# Side-chain substitutions in a minibinder against a UspA domain protein

The target, a UspA domain-containing protein from Thermoprotei: MFKKILVAYDGSDHAARALDIGIDLAKRYEAKLDIVEVVDTAALLGMGVAPIPGEVIQQVYNKAKSDINNAKAKAQNQGVKDVEGVVLEGDPATAILEYAGKNGVDLIVTGSRGLSTFKRIILGSVSTKLVQEAKIPVLVVK

The starting 69-residue minibinder: SFENMTEEEVKEQAKAFLRAAAEIIKEKGLEDEVEVIFFYGESGLAAKLEFDSDGDVVEISDENVKELN

Structure prediction before any mutation:
């Protein structure tokens, strides 16, 4: 059914749950797995009162690379044969959607701090944008 | 989107997928710690997993995603 699954990852507990589910889905469907973290450069620049030192920007990238390397290793250790880890830049939802379209992704798996009520689903801002704008299915894990 | 698929075909694929996800959640013992919501892309439909006291899937509900928030 799915041939390439994207997991949106940021090292949070919600993202870790999404990763665990995404890994097992990739194994079940024998799908390729892309684990993606976005460095939100607009949010960094939007702090905007002064230039952000290059060391801070590099530390954010190094953290994202470390997150991705650890997540990729976990997927490999659990038996996903075709896994890639990718660090992107920009607005998280926009970057994920652009990547998904260019790379033939057919499922996005993401974590959210959303609140579910009896008749309503409440999502975080990134998850809301993904759900509203994706042309492919989105699986949200709380 | 599931291009070239009817709304009913999308729902059937989504339900099969959610059952597979439910098996994974149950295997990991996470029934009480996660909520899983599947969005059908452009169709505006969402499905949510529900579990009973034995950890079995009780319900896959359909909701209109345009009514979020």

The binder lays its first strand against the target strand running from Val138 to Lys142, while its first helix covers the target helix spanning Arg17 to Tyr29. All structures and effects on binding described here come from computation, not measurement. Each mutant is made from, and compared with, the best design so far, called the incumbent.

## 1. p.Ala16Val

Ala16, in the binder's first helix, only grazes target Tyr29. The valine mutant scores about level with the incumbent and is not kept. Valine makes no more of the contact, suggesting a peripheral position.

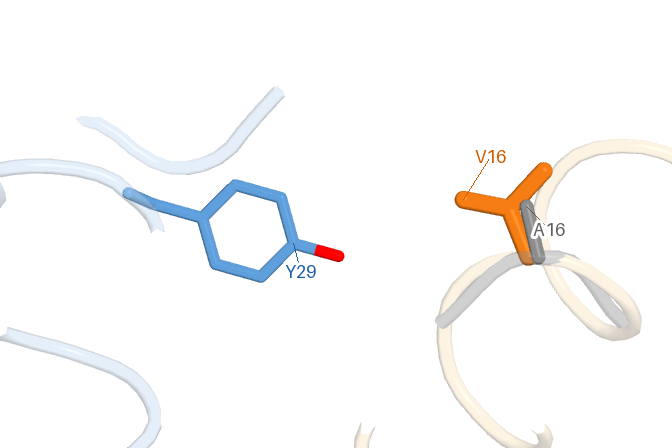
p.Ala16Val beside target Tyr29, with the old side chain gray, the new one orange and target residues blue. These views use one predicted model apiece and draw its polar contacts as dashes; the text counts only contacts that most of the models share.

## 2. p.Ile24Arg and p.Glu33Tyr

The binder's helical Ile24 rests against target Asp24 and Leu25, while its loop residue Glu33 brushes target Arg17 and Lys142. This mutant ranks worse, and its placement is too uncertain to read contacts from. A charge in a nonpolar contact could be responsible, but the substitutions cannot be separated.

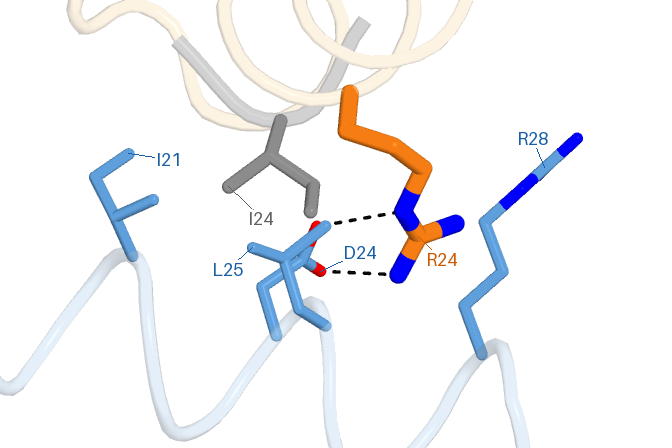
p.Ile24Arg near target Ile21, Asp24, Leu25 and Arg28.

## 3. p.Phe39His

On the binder strand, Phe39 touches target Ile121, Val131, Val138 and Val140. The prediction is essentially unchanged, so the incumbent stays. Histidine keeps the main-chain pairing with target Val138 and both touches Val131 and hydrogen-bonds to its backbone, perhaps offsetting the lost nonpolar packing.

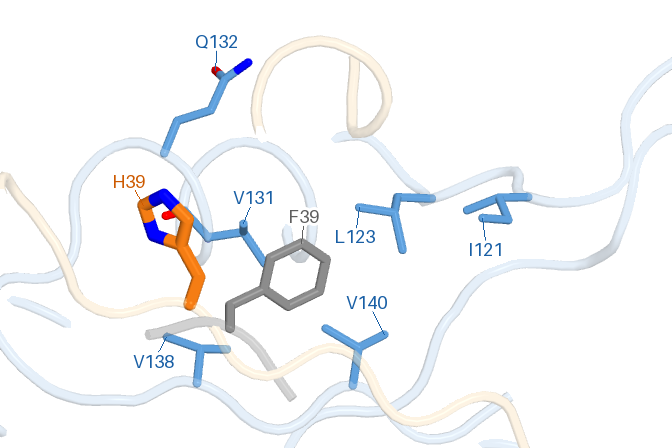
p.Phe39His among target Ile121, Val131, Val138 and Val140.

## 4. p.Lys28Arg

Lys28, on the binder helix, lies against target Asp20 and forms a salt bridge with Asp24. Arginine comes out far ahead in the prediction and is carried forward. It bridges both target aspartates and hydrogen-bonds to Gln78, probably because its broad guanidinium group can engage several partners at once.

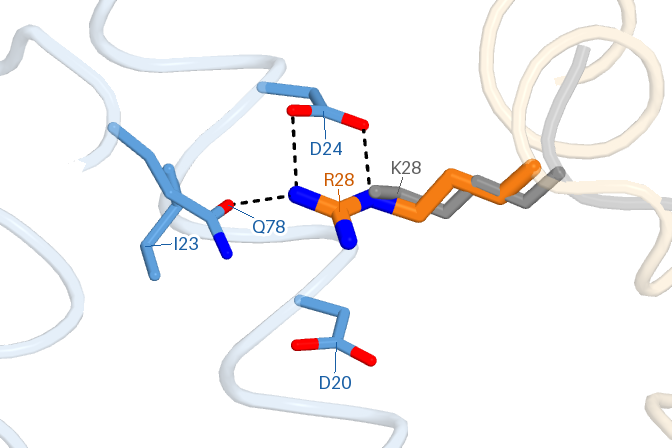
p.Lys28Arg with target Asp20, Asp24 and Gln78.

## 5. p.Arg28His

Histidine now replaces the binder arginine that links target Asp20, Asp24 and Gln78. The mutant scores far below the incumbent, with no reliable bound arrangement. Shorter and mostly neutral, histidine presumably offers neither the reach nor the charge for this acidic patch.

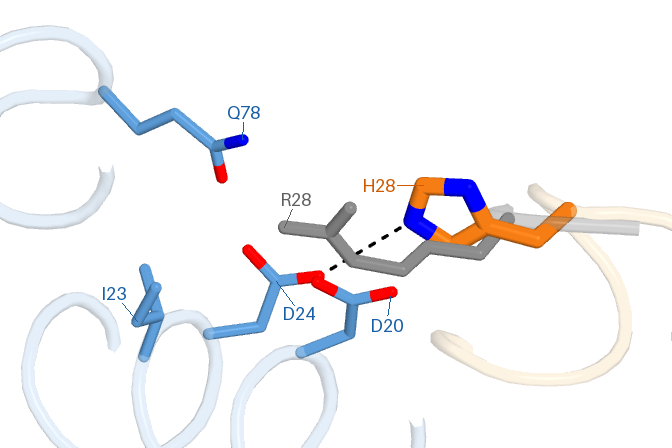
p.Arg28His near target Asp20, Asp24 and Gln78.

## 6. p.Ile37Asn and p.Glu63Tyr

Binder strand residue Ile37 touches target Ile121 and pairs through its backbone with Val140; the binder's loop residue Glu63 has no persistent partner. Together the substitutions are computed to be favorable, and both enter the incumbent.

Asn37 preserves the old contacts, Tyr63 reaches target Ile121, and binder Tyr40 settles against target Ile136 and Pro137. The added aromatic packing may explain the gain, though neither substitution is tested alone.

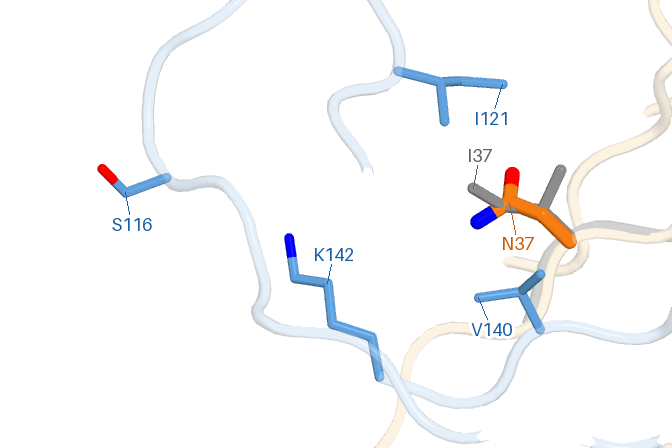
p.Ile37Asn near target Ser116, Ile121, Val140 and Lys142.

## 7. p.Glu42Gly

Glu42, in a binder loop, lies along target Lys135 and forms a salt bridge with it. Glycine is strongly disfavored by the calculation. A main-chain hydrogen bond to target Ala134 appears, but the lysine contact goes, as does binder Tyr40's contact with target Ile136. The lost side chain and a looser loop could both contribute.

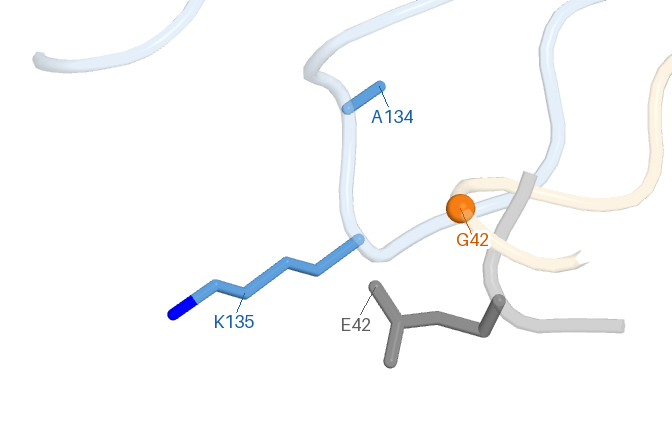
p.Glu42Gly beside target Ala134 and Lys135.

## 8. p.Phe17Leu

From the binder helix, Phe17 fills a hydrophobic pocket formed by target Phe2, Leu25, Tyr29, Leu107 and Leu139. Leucine ranks better and joins the incumbent. It touches the same residues, while binder Ile24 gains target Ile21. The smaller side chain may let the helix seat more comfortably.

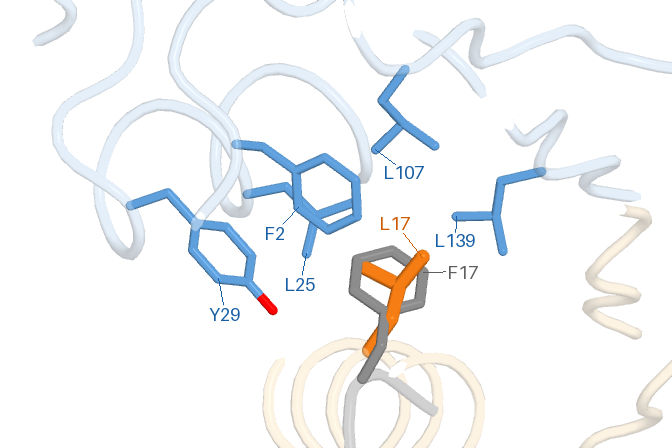
p.Phe17Leu among target Phe2, Leu25, Tyr29, Leu107 and Leu139.

## 9. p.Leu18Ile and p.Glu42Asp

The binder's helical Leu18 scarcely reaches target Leu139, and its Glu42 rests on target Lys135. This pair comes out far behind in the prediction. Ile18 remains marginal, Asp42 finds no lasting partner, and binder Leu17 loses target Leu139. A need for length at position 42 would fit the glycine result, but a β-branched isoleucine could also disturb the helix.

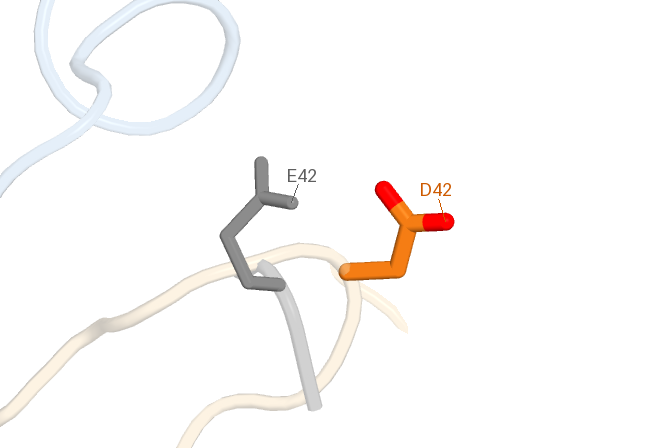
p.Glu42Asp, with the old binder superposed on the new pose.

## 10. p.Val34Asp

Val34, in the loop before the binder strand, sits against target Arg17. Aspartate is computed to be highly unfavorable. It forms no salt bridge with that arginine and merely skims target Lys142. The position seems to need nonpolar packing more than a complementary charge.

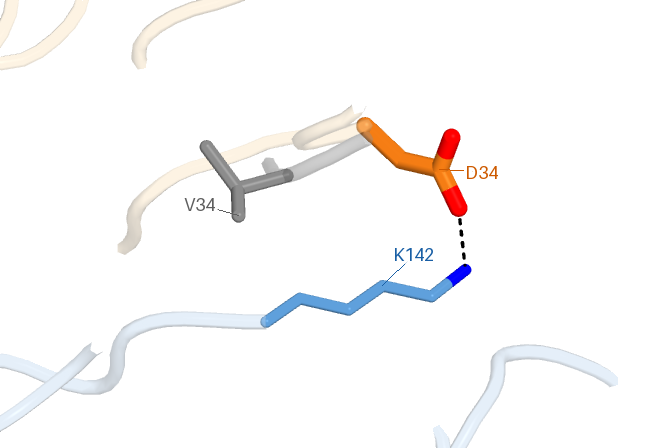
p.Val34Asp near target Lys142, with the old binder superposed on the new pose.

## 11. p.Glu33Asp and p.Leu68Asn

In the incumbent, Glu33 holds target Arg17 through a salt bridge and a backbone hydrogen bond, and Leu68, in the binder's tail, nestles against target Leu123, Thr128 and Val131. The mutant scores below the incumbent. Asp33 only brushes target Arg17 and Lys142, Asn68 disengages, and neighboring tail hydrogen bonds disappear. Lost reach, lost hydrophobicity or both could account for it.

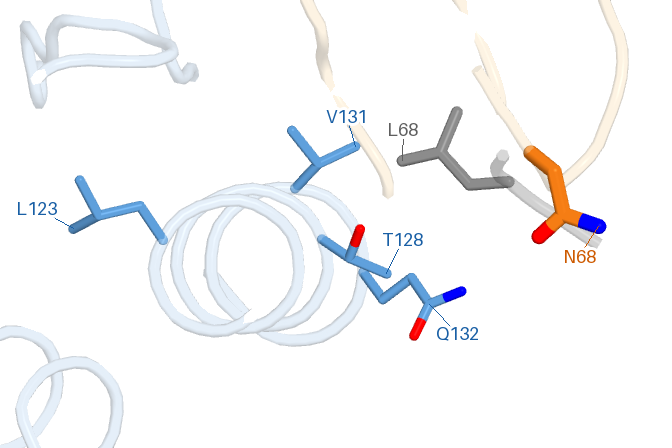
p.Leu68Asn near target Leu123, Thr128, Val131 and Gln132.

## 12. p.Val36Ile

Val36 on the binder strand contacts target Leu139. The calculation disfavors isoleucine. Although it also reaches target Ile21 and Val141, binder Leu17 loses target Leu139 and binder Glu42 loses target Lys135. The extra bulk may nudge established contacts apart.

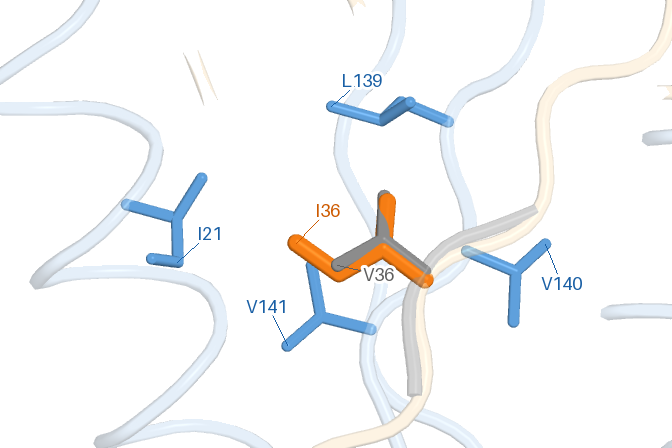
p.Val36Ile among target Ile21, Leu139, Val140 and Val141.

## 13. p.Phe38Tyr

The binder's Phe38, also on the strand, leans on target Pro137. Tyrosine ranks worse. The proline contact survives and none is lost elsewhere, so the contacts do not explain the result.

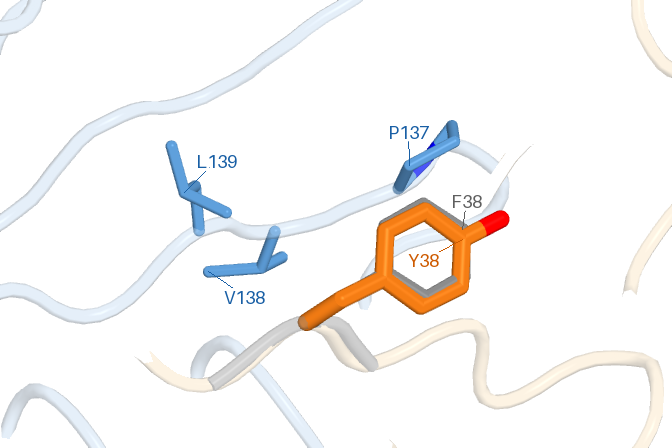
p.Phe38Tyr beside target Pro137, Val138 and Leu139.

## 14. p.Val34Asp and p.Glu35Gln

Binder Val34 touches target Arg17, and the adjacent Glu35 pairs main chain to main chain with target Lys142. The mutant comes out behind in the prediction. Gln35 retains the pairing, while Asp34 again leaves the arginine. The setback is smaller than with aspartate alone, so removing the neighboring negative charge may soften it.

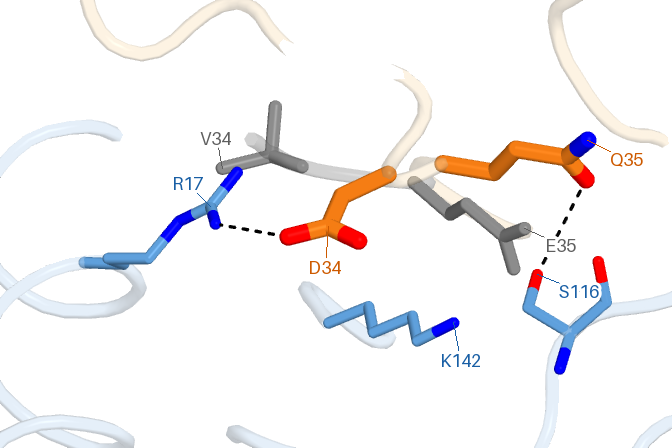
p.Val34Asp and p.Glu35Gln near target Arg17, Ser116 and Lys142.

## 15. p.Leu17Ser

Binder Leu17 occupies the pocket lined by target Phe2, Leu25, Tyr29, Leu107 and Leu139. Serine scores far below the incumbent and yields no dependable pose. Small and polar, it probably leaves empty a pocket that either leucine or phenylalanine can fill.

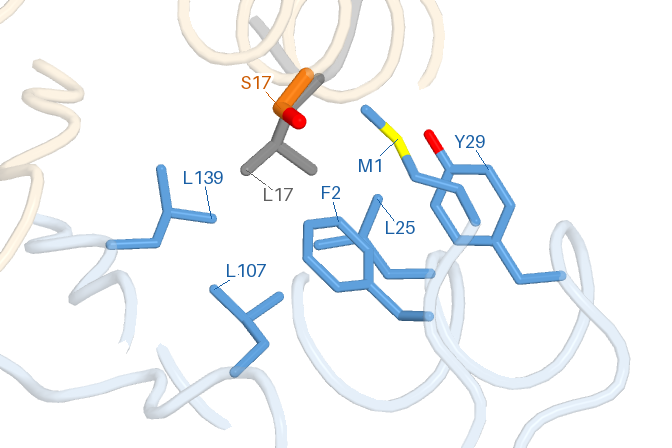
p.Leu17Ser among target Phe2, Leu25, Tyr29, Leu107 and Leu139.

## 16. p.Asn69Trp

The binder's terminal Asn69 hydrogen-bonds to target Thr128 and the backbone of Leu123. Tryptophan ranks about even and is not adopted. It lies against target Thr128 and Gln132, apparently trading hydrogen bonds for packing of similar worth.

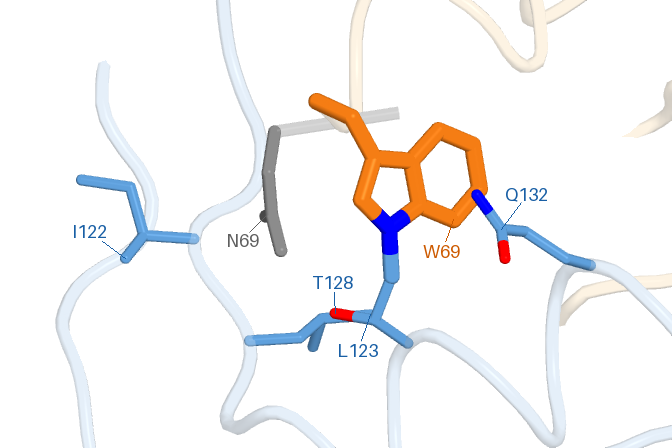
p.Asn69Trp near target Ile122, Leu123, Thr128 and Gln132.

## What the predictions favor

The best design carries p.Phe17Leu, p.Lys28Arg, p.Ile37Asn and p.Glu63Tyr. It scores far above the start, with a confidently predicted interface.

Its sequence: SFENMTEEEVKEQAKALLRAAAEIIKERGLEDEVEVNFFYGESGLAAKLEFDSDGDVVEISDYNVKELN

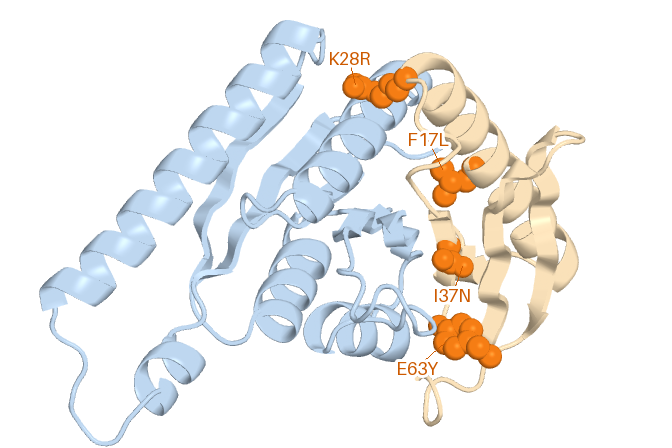
The final complex, with the target pale blue, the binder pale orange and the side chains that differ from the start as orange spheres.

The predictions favor a binder whose strand pairs with target Val138, Val140 and Lys142, and whose helix supplies two anchors. Binder position 17 needs a sizable hydrophobe, with leucine ahead of phenylalanine, for the pocket around target Leu25 and Leu139. Position 28 needs a long cation, preferably arginine, for target Asp20 and Asp24.

Around these anchors, the calculation prefers binder Val34 against target Arg17, Val36 on target Leu139, Phe38 on target Pro137 and Glu42 along target Lys135. Support for binder Ile24, Glu33, Asn37, Tyr63 and Leu68 is less direct, coming from paired substitutions. Binder positions 16, 39 and 69 tolerate the alternatives tried.

On these predictions, avoid a small polar residue at binder position 17, histidine at 28, aspartate at 34, added bulk at 36, a hydroxyl on the ring at 38 and a shortened side chain at 42.